# Editing a nanobody against a DUF4019 protein

The target was a DUF4019 domain-containing protein, possibly just one domain of it.

Target sequence: MALLAAACGVKENMELAGQEVESFHSQYDKQDYPAIWRTTSREFRKVTTEKDFERLLVAIRTKLGAVKSSEQSGWQANTNNGVSTVVINTKTSFEKGDGIETFTFVKEGEGLKLLGYNINSDALIYN

Starting nanobody: QVQLVETGGGLVQAGGSLRLSCATSGFSGVAFRMGWYRQAPGKERELVASIDILGITKYADSVKGRFTISRDNAKNTISLEMNSLKPDDTAVYYCNIAKGMGLGGGNWGQGTQVTVSS

Predicted complex (target, then binder):
């Protein structure tokens, strides 16, 4: 078989990851944190409870406000030992400050689930 | 690259007190969660205390009421006040930073030895 199958798989995962980032921001803006929780991976849930997850998102939402705009600034896709991950970086402007977000997704079945989320923003320190 | 340096360990008599500190360097932004873990010889590393960005603390049952964690968000530093120390508290204590939620982004220090004599 041609190598096109592997390239198509990466392209599909990148497109899905982009959709998941947009969905994350939409749900974040609506403050629908349970909806975001439902997108988390099995491994995410082993290290984070739903209660803690939602509390941290509330803190971020309080300090930064809603998303005004967001631009993908980088990406990486890897498959190691049969586990596929996609990392998306964004430069995101919020109502109360700017941040650089890092989304890590893992493939579970045919979909991507959130494996990790990080945001670096001065507004989280000083607001 | 982020570096964590634990200080304040040492030898102390049972019933005594110690204060551990963790200094960070090379880190910008805010840690979502910071914590102290410990590992005794032959045992797995276990959570002792953690504190998140909102200031919510968690403690292992074995240290509740005796240990207090605090953090300085501006410097991304944490401290652990350890009172009423017991020989069972003897371990290497490690500072940990989780930069985000979920997996992908933890950093560990080299550890500081705490020895509690009976």
């Amino acid at each position: 078989m041609a190598l096109l199958a592997a390239a198509c798989g990466v392209k599909e995962n990148m497109e899905l990851a982009g959709q998941e980032v947009e969905s994350f921001h939409s749900q974040y803006d609506k403050q629908d944190y349970p909806a975001i929780w439902r997108t988390t991976s099995r491994e995410f849930r082993k290290v984070t409870t739903e209660k803690d997850f939602e509390r941290l998102l509330v803190a971020i939402r309080t300090k930064l406000g809603a998303v005004k705009s967001s631009e993908q600034s980088g990406w990486q896709a890897n498959t190691n030992n049969g586990v596929s991950t996609v990392v998306i970086n964004t430069k995101t402007s919020f109502e109360k400050g700017d941040g650089i977000e890092t989304f890590t997704f893992v493939k579970e079945g045919e979909g991507l689930k959130l494996l990790g989320y990080n945001i670096n923003s001065d507004a989280l320190i000083y607001n | 690259q982020v570096q964590l340096v634990e200080t304040g360990g040492g030898l102390v008599q049972a019933g005594g007190s110690l204060r551990l500190s963790c200094a960070t360097s090379g880190f910008s932004g805010v840690a979502f969660r910071m914590g102290w873990y410990r590992q005794a010889p032959g045992k797995e590393r276990e959570l002792v205390a953690s504190i998140d960005i909102l200031g919510i603390t968690k403690y292992a049952d074995s240290v509740k009421g005796r240990f207090t964690i605090s953090r300085d968000n501006a410097k991304n530093t944490i401290s652990l006040e350890m009172n009423s120390l017991k020989p069972d508290d003897t371990a290497v204590y490690y500072c940990n930073i989780a930069k985000g939620m979920g997996l992908g982004g933890g950093n560990w220090g080299q550890g500081t030895q705490v020895t509690v004599s009976s």

Numbering is sequential along each chain rather than by an antibody scheme. The target's site combined a largely hydrophobic helical surface, including F44, V47, F53, L56 and I60, with a strand running from L115 to N120. All structures and binding effects were predicted by computer, not measured. Each design added edits to the incumbent, the best nanobody so far.

## Design 1

G100Y and M101I altered CDR3. G100 had grazed target Y117 and N118, while M101 lay against target F44, F53, L56, L57 and Y117, sharing a backbone hydrogen bond with Y117. The design underperformed the incumbent in silico. No reliable placement emerged, perhaps because tyrosine crowded the target's strand.

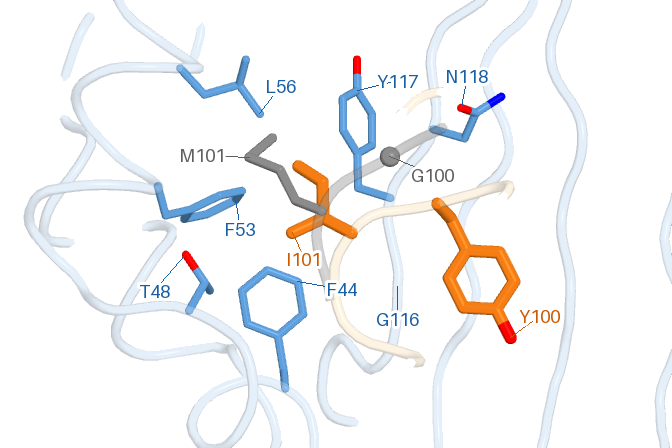
M101I and G100Y near target F44, F53 and Y117, with old side chains gray, new ones orange and target residues blue. The close-ups each come from a single predicted structure, whose polar contacts are dashed; the text counts only contacts that most of the models share.

## Design 2

S28R replaced a CDR1 serine that brushed target N120, and M101Y replaced the methionine in the hydrophobic patch. Predicted binding was weaker. The binding mode was uncertain; a rigid ring may have fitted poorly where a flexible chain had lain.

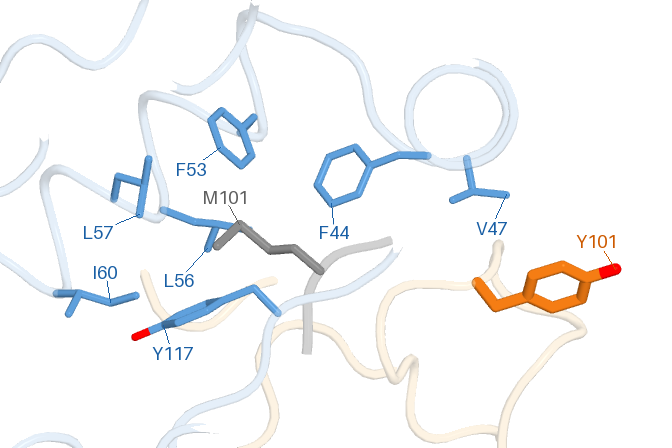
M101Y, laid onto the earlier pose, near target F44, F53 and L56.

## Design 3

F32W enlarged a CDR1 ring resting on target I60 and I119, and K58L removed a CDR2 salt bridge to target D52. This pair underperformed in silico. Without a dependable pose, added bulk and lost charge pairing both remained plausible causes.

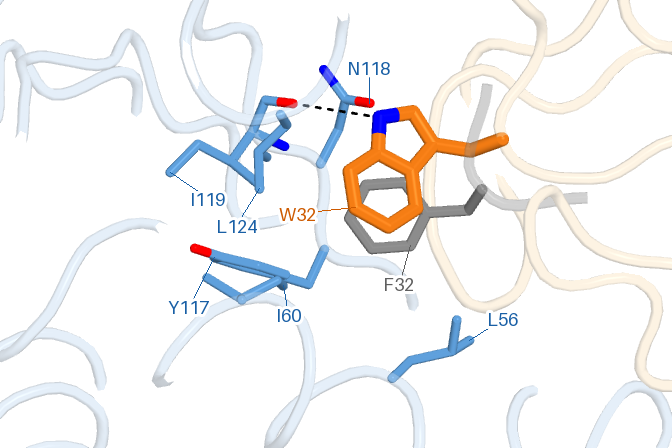
F32W beside target I60 and I119.

## Design 4

S28L changed the serine near target N120. L103M replaced a CDR3 leucine that contacted target E43, V47 and L115 and hydrogen-bonded to L115's backbone. Predicted binding weakened, and no trustworthy contacts were available to explain why.

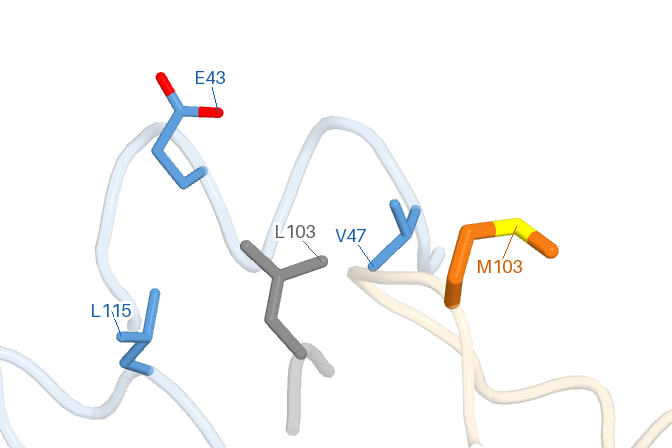
L103M, laid onto the earlier pose, near target E43, V47 and L115.

## Design 5

M101I and L103P changed both of CDR3's main hydrophobic contacts, centered on target F44 and V47. In silico the design roughly matched the incumbent, which stayed. I101 kept target F44, F53, L56 and the Y117 backbone bond, but no longer reached L57. P103 kept target E43, V47 and L115 but lost the hydrogen bond, consistent with proline having no backbone NH. Compact side chains seemed tolerable here.

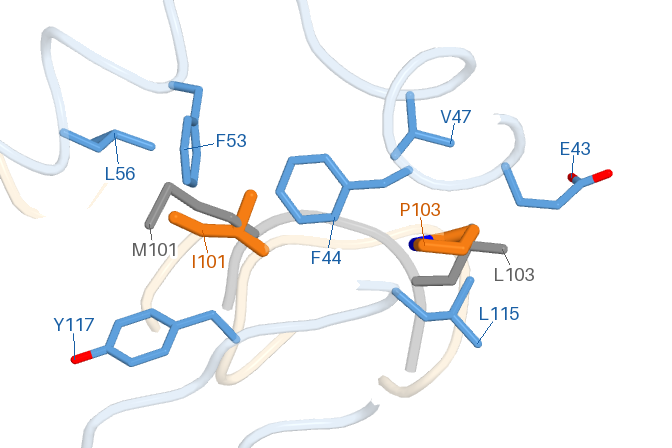
M101I and L103P among target F44, V47, F53 and L115.

## Design 6

V30T added a hydroxyl at a CDR1 position touching target L124 and I125, while L103P again replaced the leucine beside target V47. The design outperformed the incumbent in silico, and both edits were carried forward. T30 retained target L124, and P103 added target F44 to its neighbors. Threonine may have suited this partly polar edge while proline stiffened CDR3, but neither was tested alone.

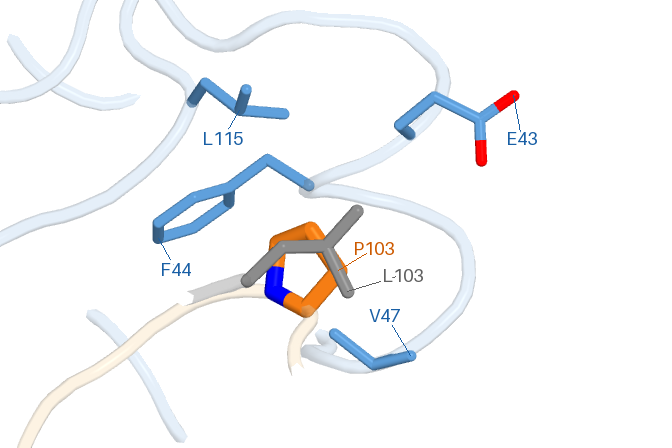
L103P against target E43, F44, V47 and L115.

## Design 7

F32I removed the ring on target I60 and I119. G102R put a long, charged side chain where glycine had skimmed target F44, V47, T48 and L115. Predicted binding was far weaker. No credible pose formed, possibly because position 102 had little room.

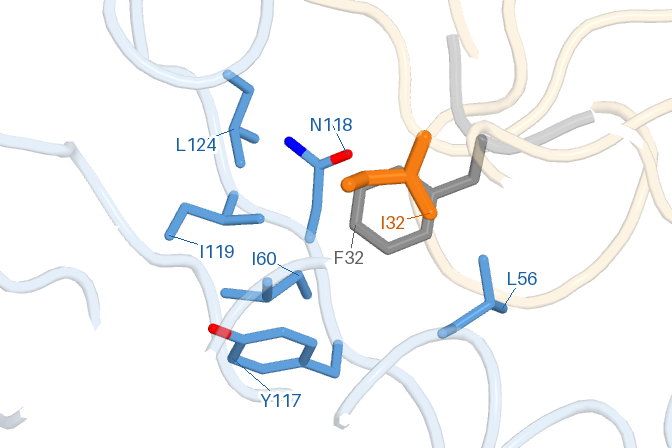
F32I near target L56, I60 and I119.

## Design 8

F32L shrank the same ring, and A98R replaced a CDR3 alanine with no consistent target contact. Predicted binding was stronger, making this the incumbent. L32 kept target I60, and R98 lightly met target L56. Binder R33 gained a salt bridge to target D52, while binder L54 and I56 left target R55, L54 gaining target T62 and K63. The benefit may have come from this resettling along the helix.

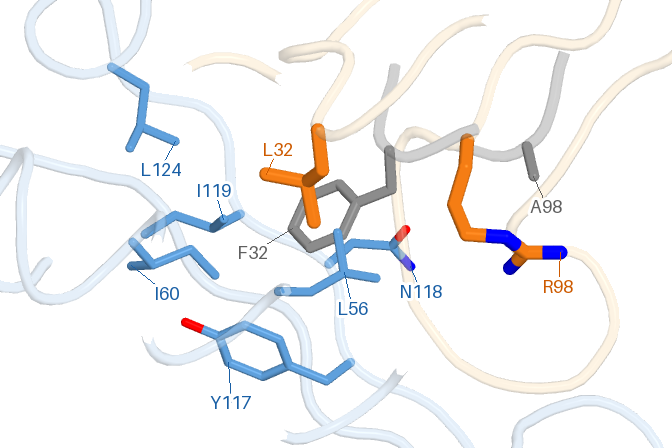
F32L and A98R near target L56 and I60.

## Design 9

L32T shortened the side chain on target I60, and G100D replaced a glycine whose backbone now hydrogen-bonded to target N118. The design badly underperformed in silico. Its placement was unresolved, but less hydrophobic cover and a charge near the strand could both have been costly.

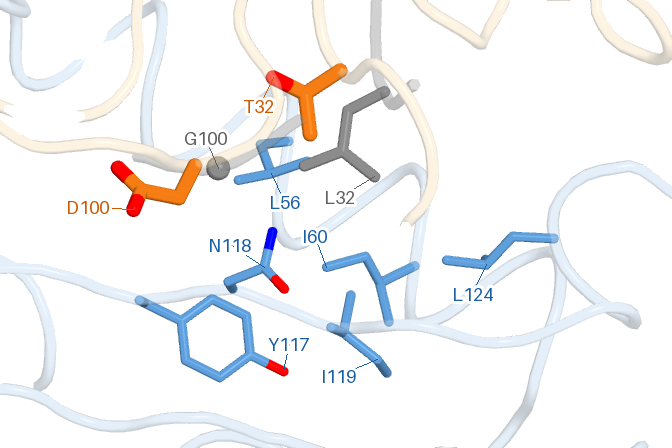
L32T and G100D near target I60 and N118.

## Design 10

L32G removed the side chain touching target I60, and G102T added a branched one where glycine skimmed target V47 and T48. Predicted binding fell sharply. With no reliable pose, a cavity at one position and crowding at the other were only guesses.

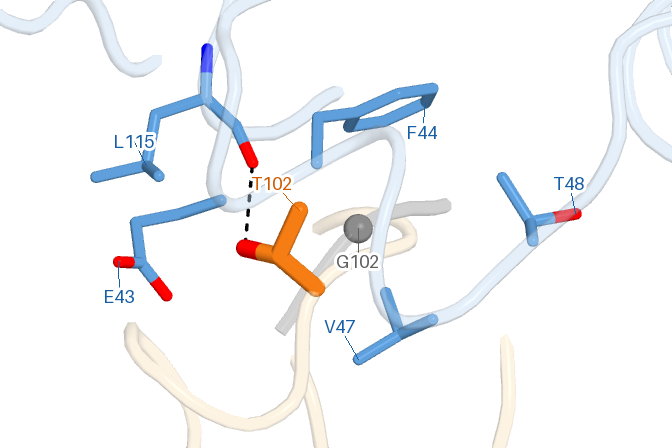
G102T near target F44, V47 and T48.

## Design 11

L32F restored the original ring in place of the leucine on target I60, and G102P replaced the glycine near target V47. Predicted binding was much weaker, and the pose was again uncertain. Phenylalanine had been accommodated earlier, so suspicion fell on proline's constrained backbone.

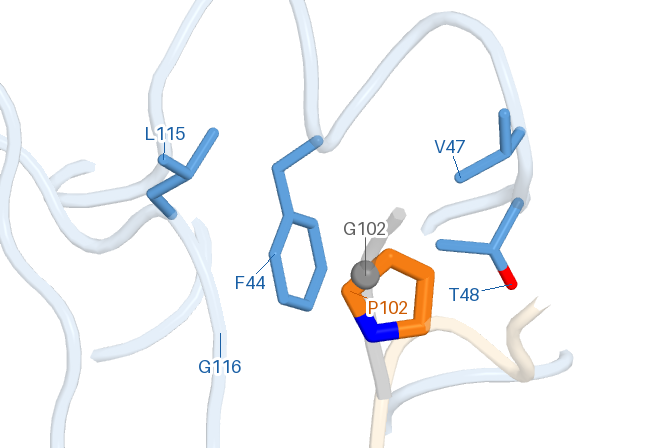
G102P near target V47, T48 and L115.

## Design 12

L32I changed the branching of the residue on target I60, and G100N replaced the glycine bonded to target N118. The pair underperformed in silico. N100 contacted and hydrogen-bonded to N118, but I32 traded target I60 for L56. Binder K58 regained its bridge to target D52, while binder R33 approached target R55. Like-charge repulsion and the lost I60 contact may have outweighed the gains.

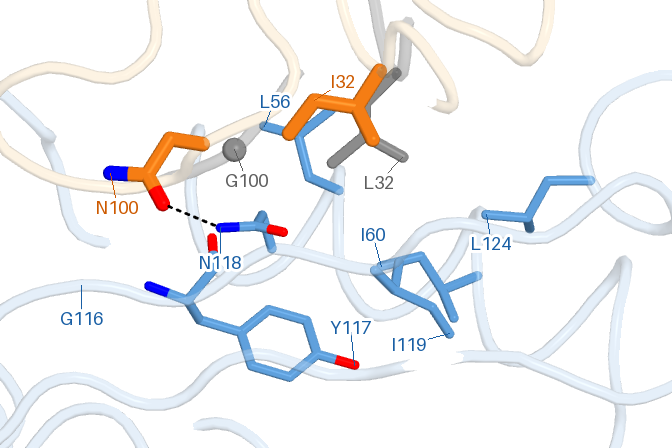
G100N and L32I near target L56, I60 and N118.

## Design 13

K99R changed a CDR3 lysine grazing target N118 and I119, and G100V replaced the neighboring glycine bonded to N118. Predicted binding was weaker. The pose shifted: R99 made a backbone hydrogen bond to target N118, and V100 met target F44 and V47 while pairing with Y117's backbone. Binder T30 lost its bond to target S121, and both it and binder I53 left target L124, which probably offset the new contacts.

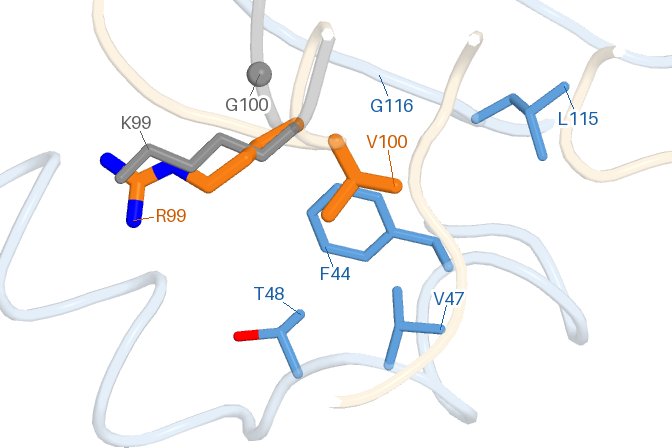
G100V and K99R near target F44 and V47, with the old binder laid onto the new pose.

## Design 14

G29N replaced a CDR1 glycine brushing target N120, and L32I again changed the leucine on target I60. The design underperformed the incumbent in silico. N29 found no lasting partner, and I32 once more moved to target L56. The repetition suggested that leucine's shape reached I60 better.

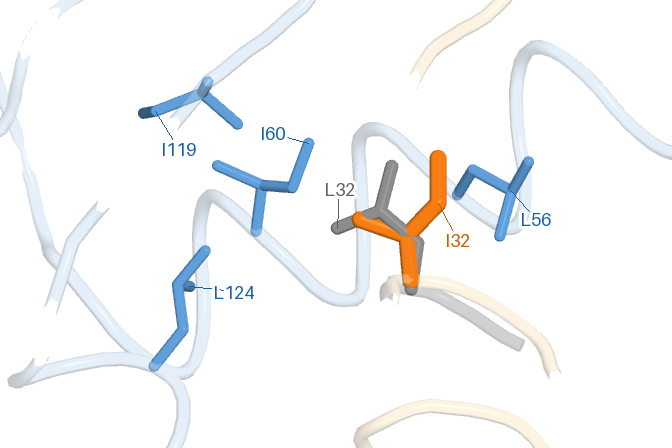
L32I between target L56 and I60.

## Design 15

M34Q changed a CDR1 residue with no regular target contact, and K99I replaced the lysine grazing target N118 and I119. The design outperformed the incumbent by a wide margin in silico and took its place. Q34 still had no steady partner, and I99 only brushed target N118. However, binder S28 gained a backbone hydrogen bond to N118 as G100 lost its own, and binder T30 paired with target I119's backbone and reached target I125. The edits probably acted indirectly, settling CDR1 against the strand.

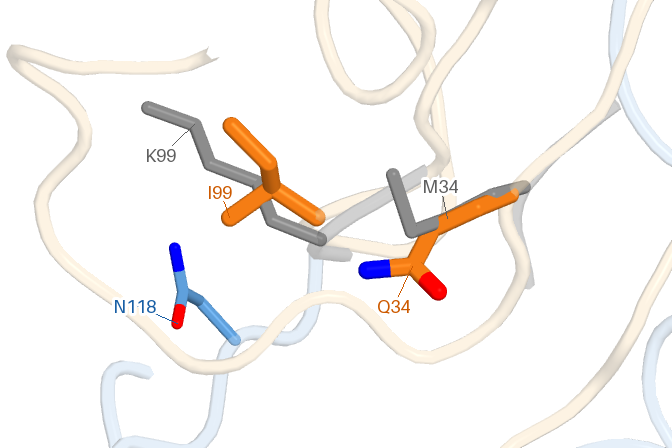
K99I and M34Q, with target N118.

## Design 16

R33L removed an arginine that bridged to target D52 and lay against target L56. G102R replaced the glycine skimming target F44, V47, T48 and L115. Predicted binding was far weaker. L33 merely grazed target R55, and R102 made only glancing contacts. Binder S28 lost target N118 and binder I53 lost target K63. Small gains at binder T30 and L32 apparently could not repay the broken salt bridge and possible crowding.

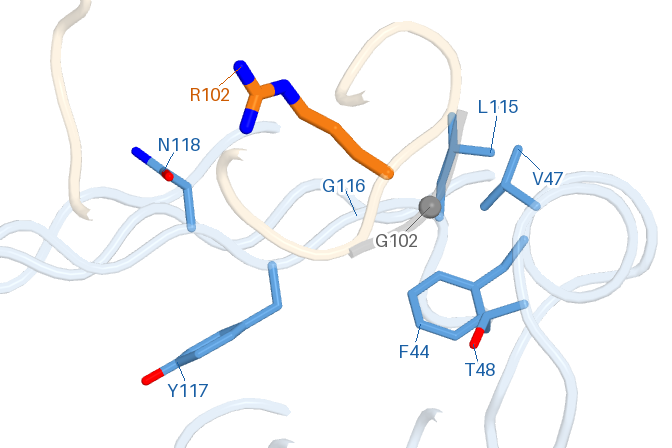
G102R near target V47, L115, G116 and N118.

## Design 17

G29S replaced a glycine lightly touching target N118, I119 and N120, and M101I replaced the methionine against target F44, F53, L56, L57 and Y117. Predicted binding strengthened, and both edits were kept. S29 retained the light contacts, while binder S28's backbone bond moved from target N118 to N120. I101 held target F44, F53, L56 and the Y117 backbone bond. Both edits may have steadied their loops, though the contacts did not clearly explain the gain.

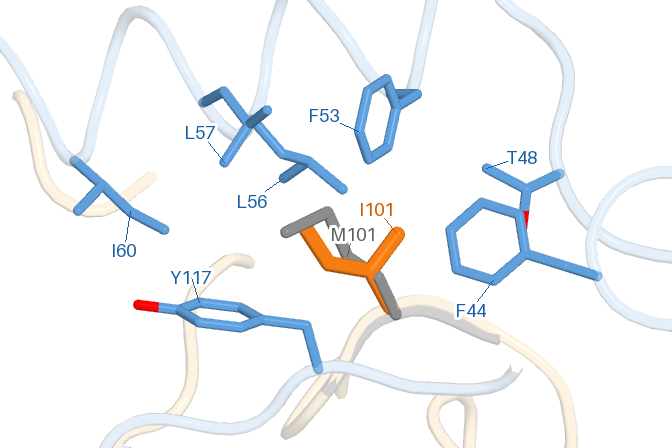
M101I against target F44, F53, L56 and Y117.

## What the target wants

Design 17 was the overall best, far outperforming the start in silico with a confidently modelled interface. It carried G29S, V30T, F32L, M34Q, A98R, K99I, M101I and L103P.

Final sequence: QVQLVETGGGLVQAGGSLRLSCATSGFSSTALRQGWYRQAPGKERELVASIDILGITKYADSVKGRFTISRDNAKNTISLEMNSLKPDDTAVYYCNIRIGIGPGGGNWGQGTQVTVSS

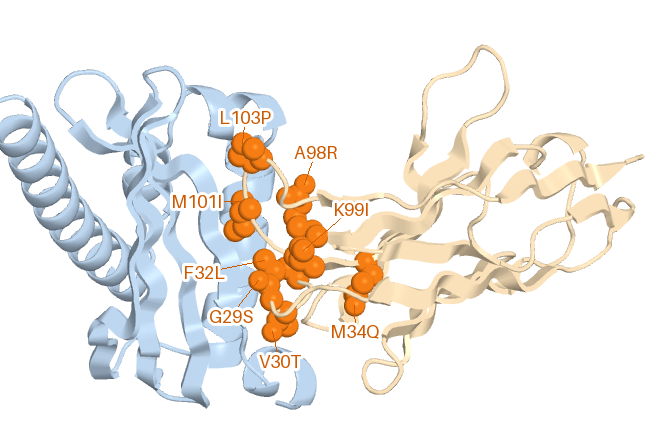
The final complex, with the target pale blue, the binder pale orange and changed side chains as orange spheres.

The predictions favored nonpolar cover for the target's helices: isoleucine or methionine at binder 101 against F44, F53 and L56, proline at 103 against V47, and leucine at 32 against I60. Binder I53 and L54 extended this cover around target A59, R98 lay against target L56, and R33 complemented target D52.

Along the target's strand and adjoining loop, they favored backbone hydrogen bonds: binder 101 to Y117, S28 to N120 and T30 to I119. T30 also bonded to target S121's backbone and touched target L124 and I125. Isoleucine at binder 99 and glutamine at 34 seemed to help indirectly, as a pair.

Because edits came in pairs, individual blame remained an inference. Still, the predictions argued against replacing binder G100 or especially G102, removing R33's charge, placing tyrosine at 101, or giving position 32 a tiny, β-branched or tryptophan side chain.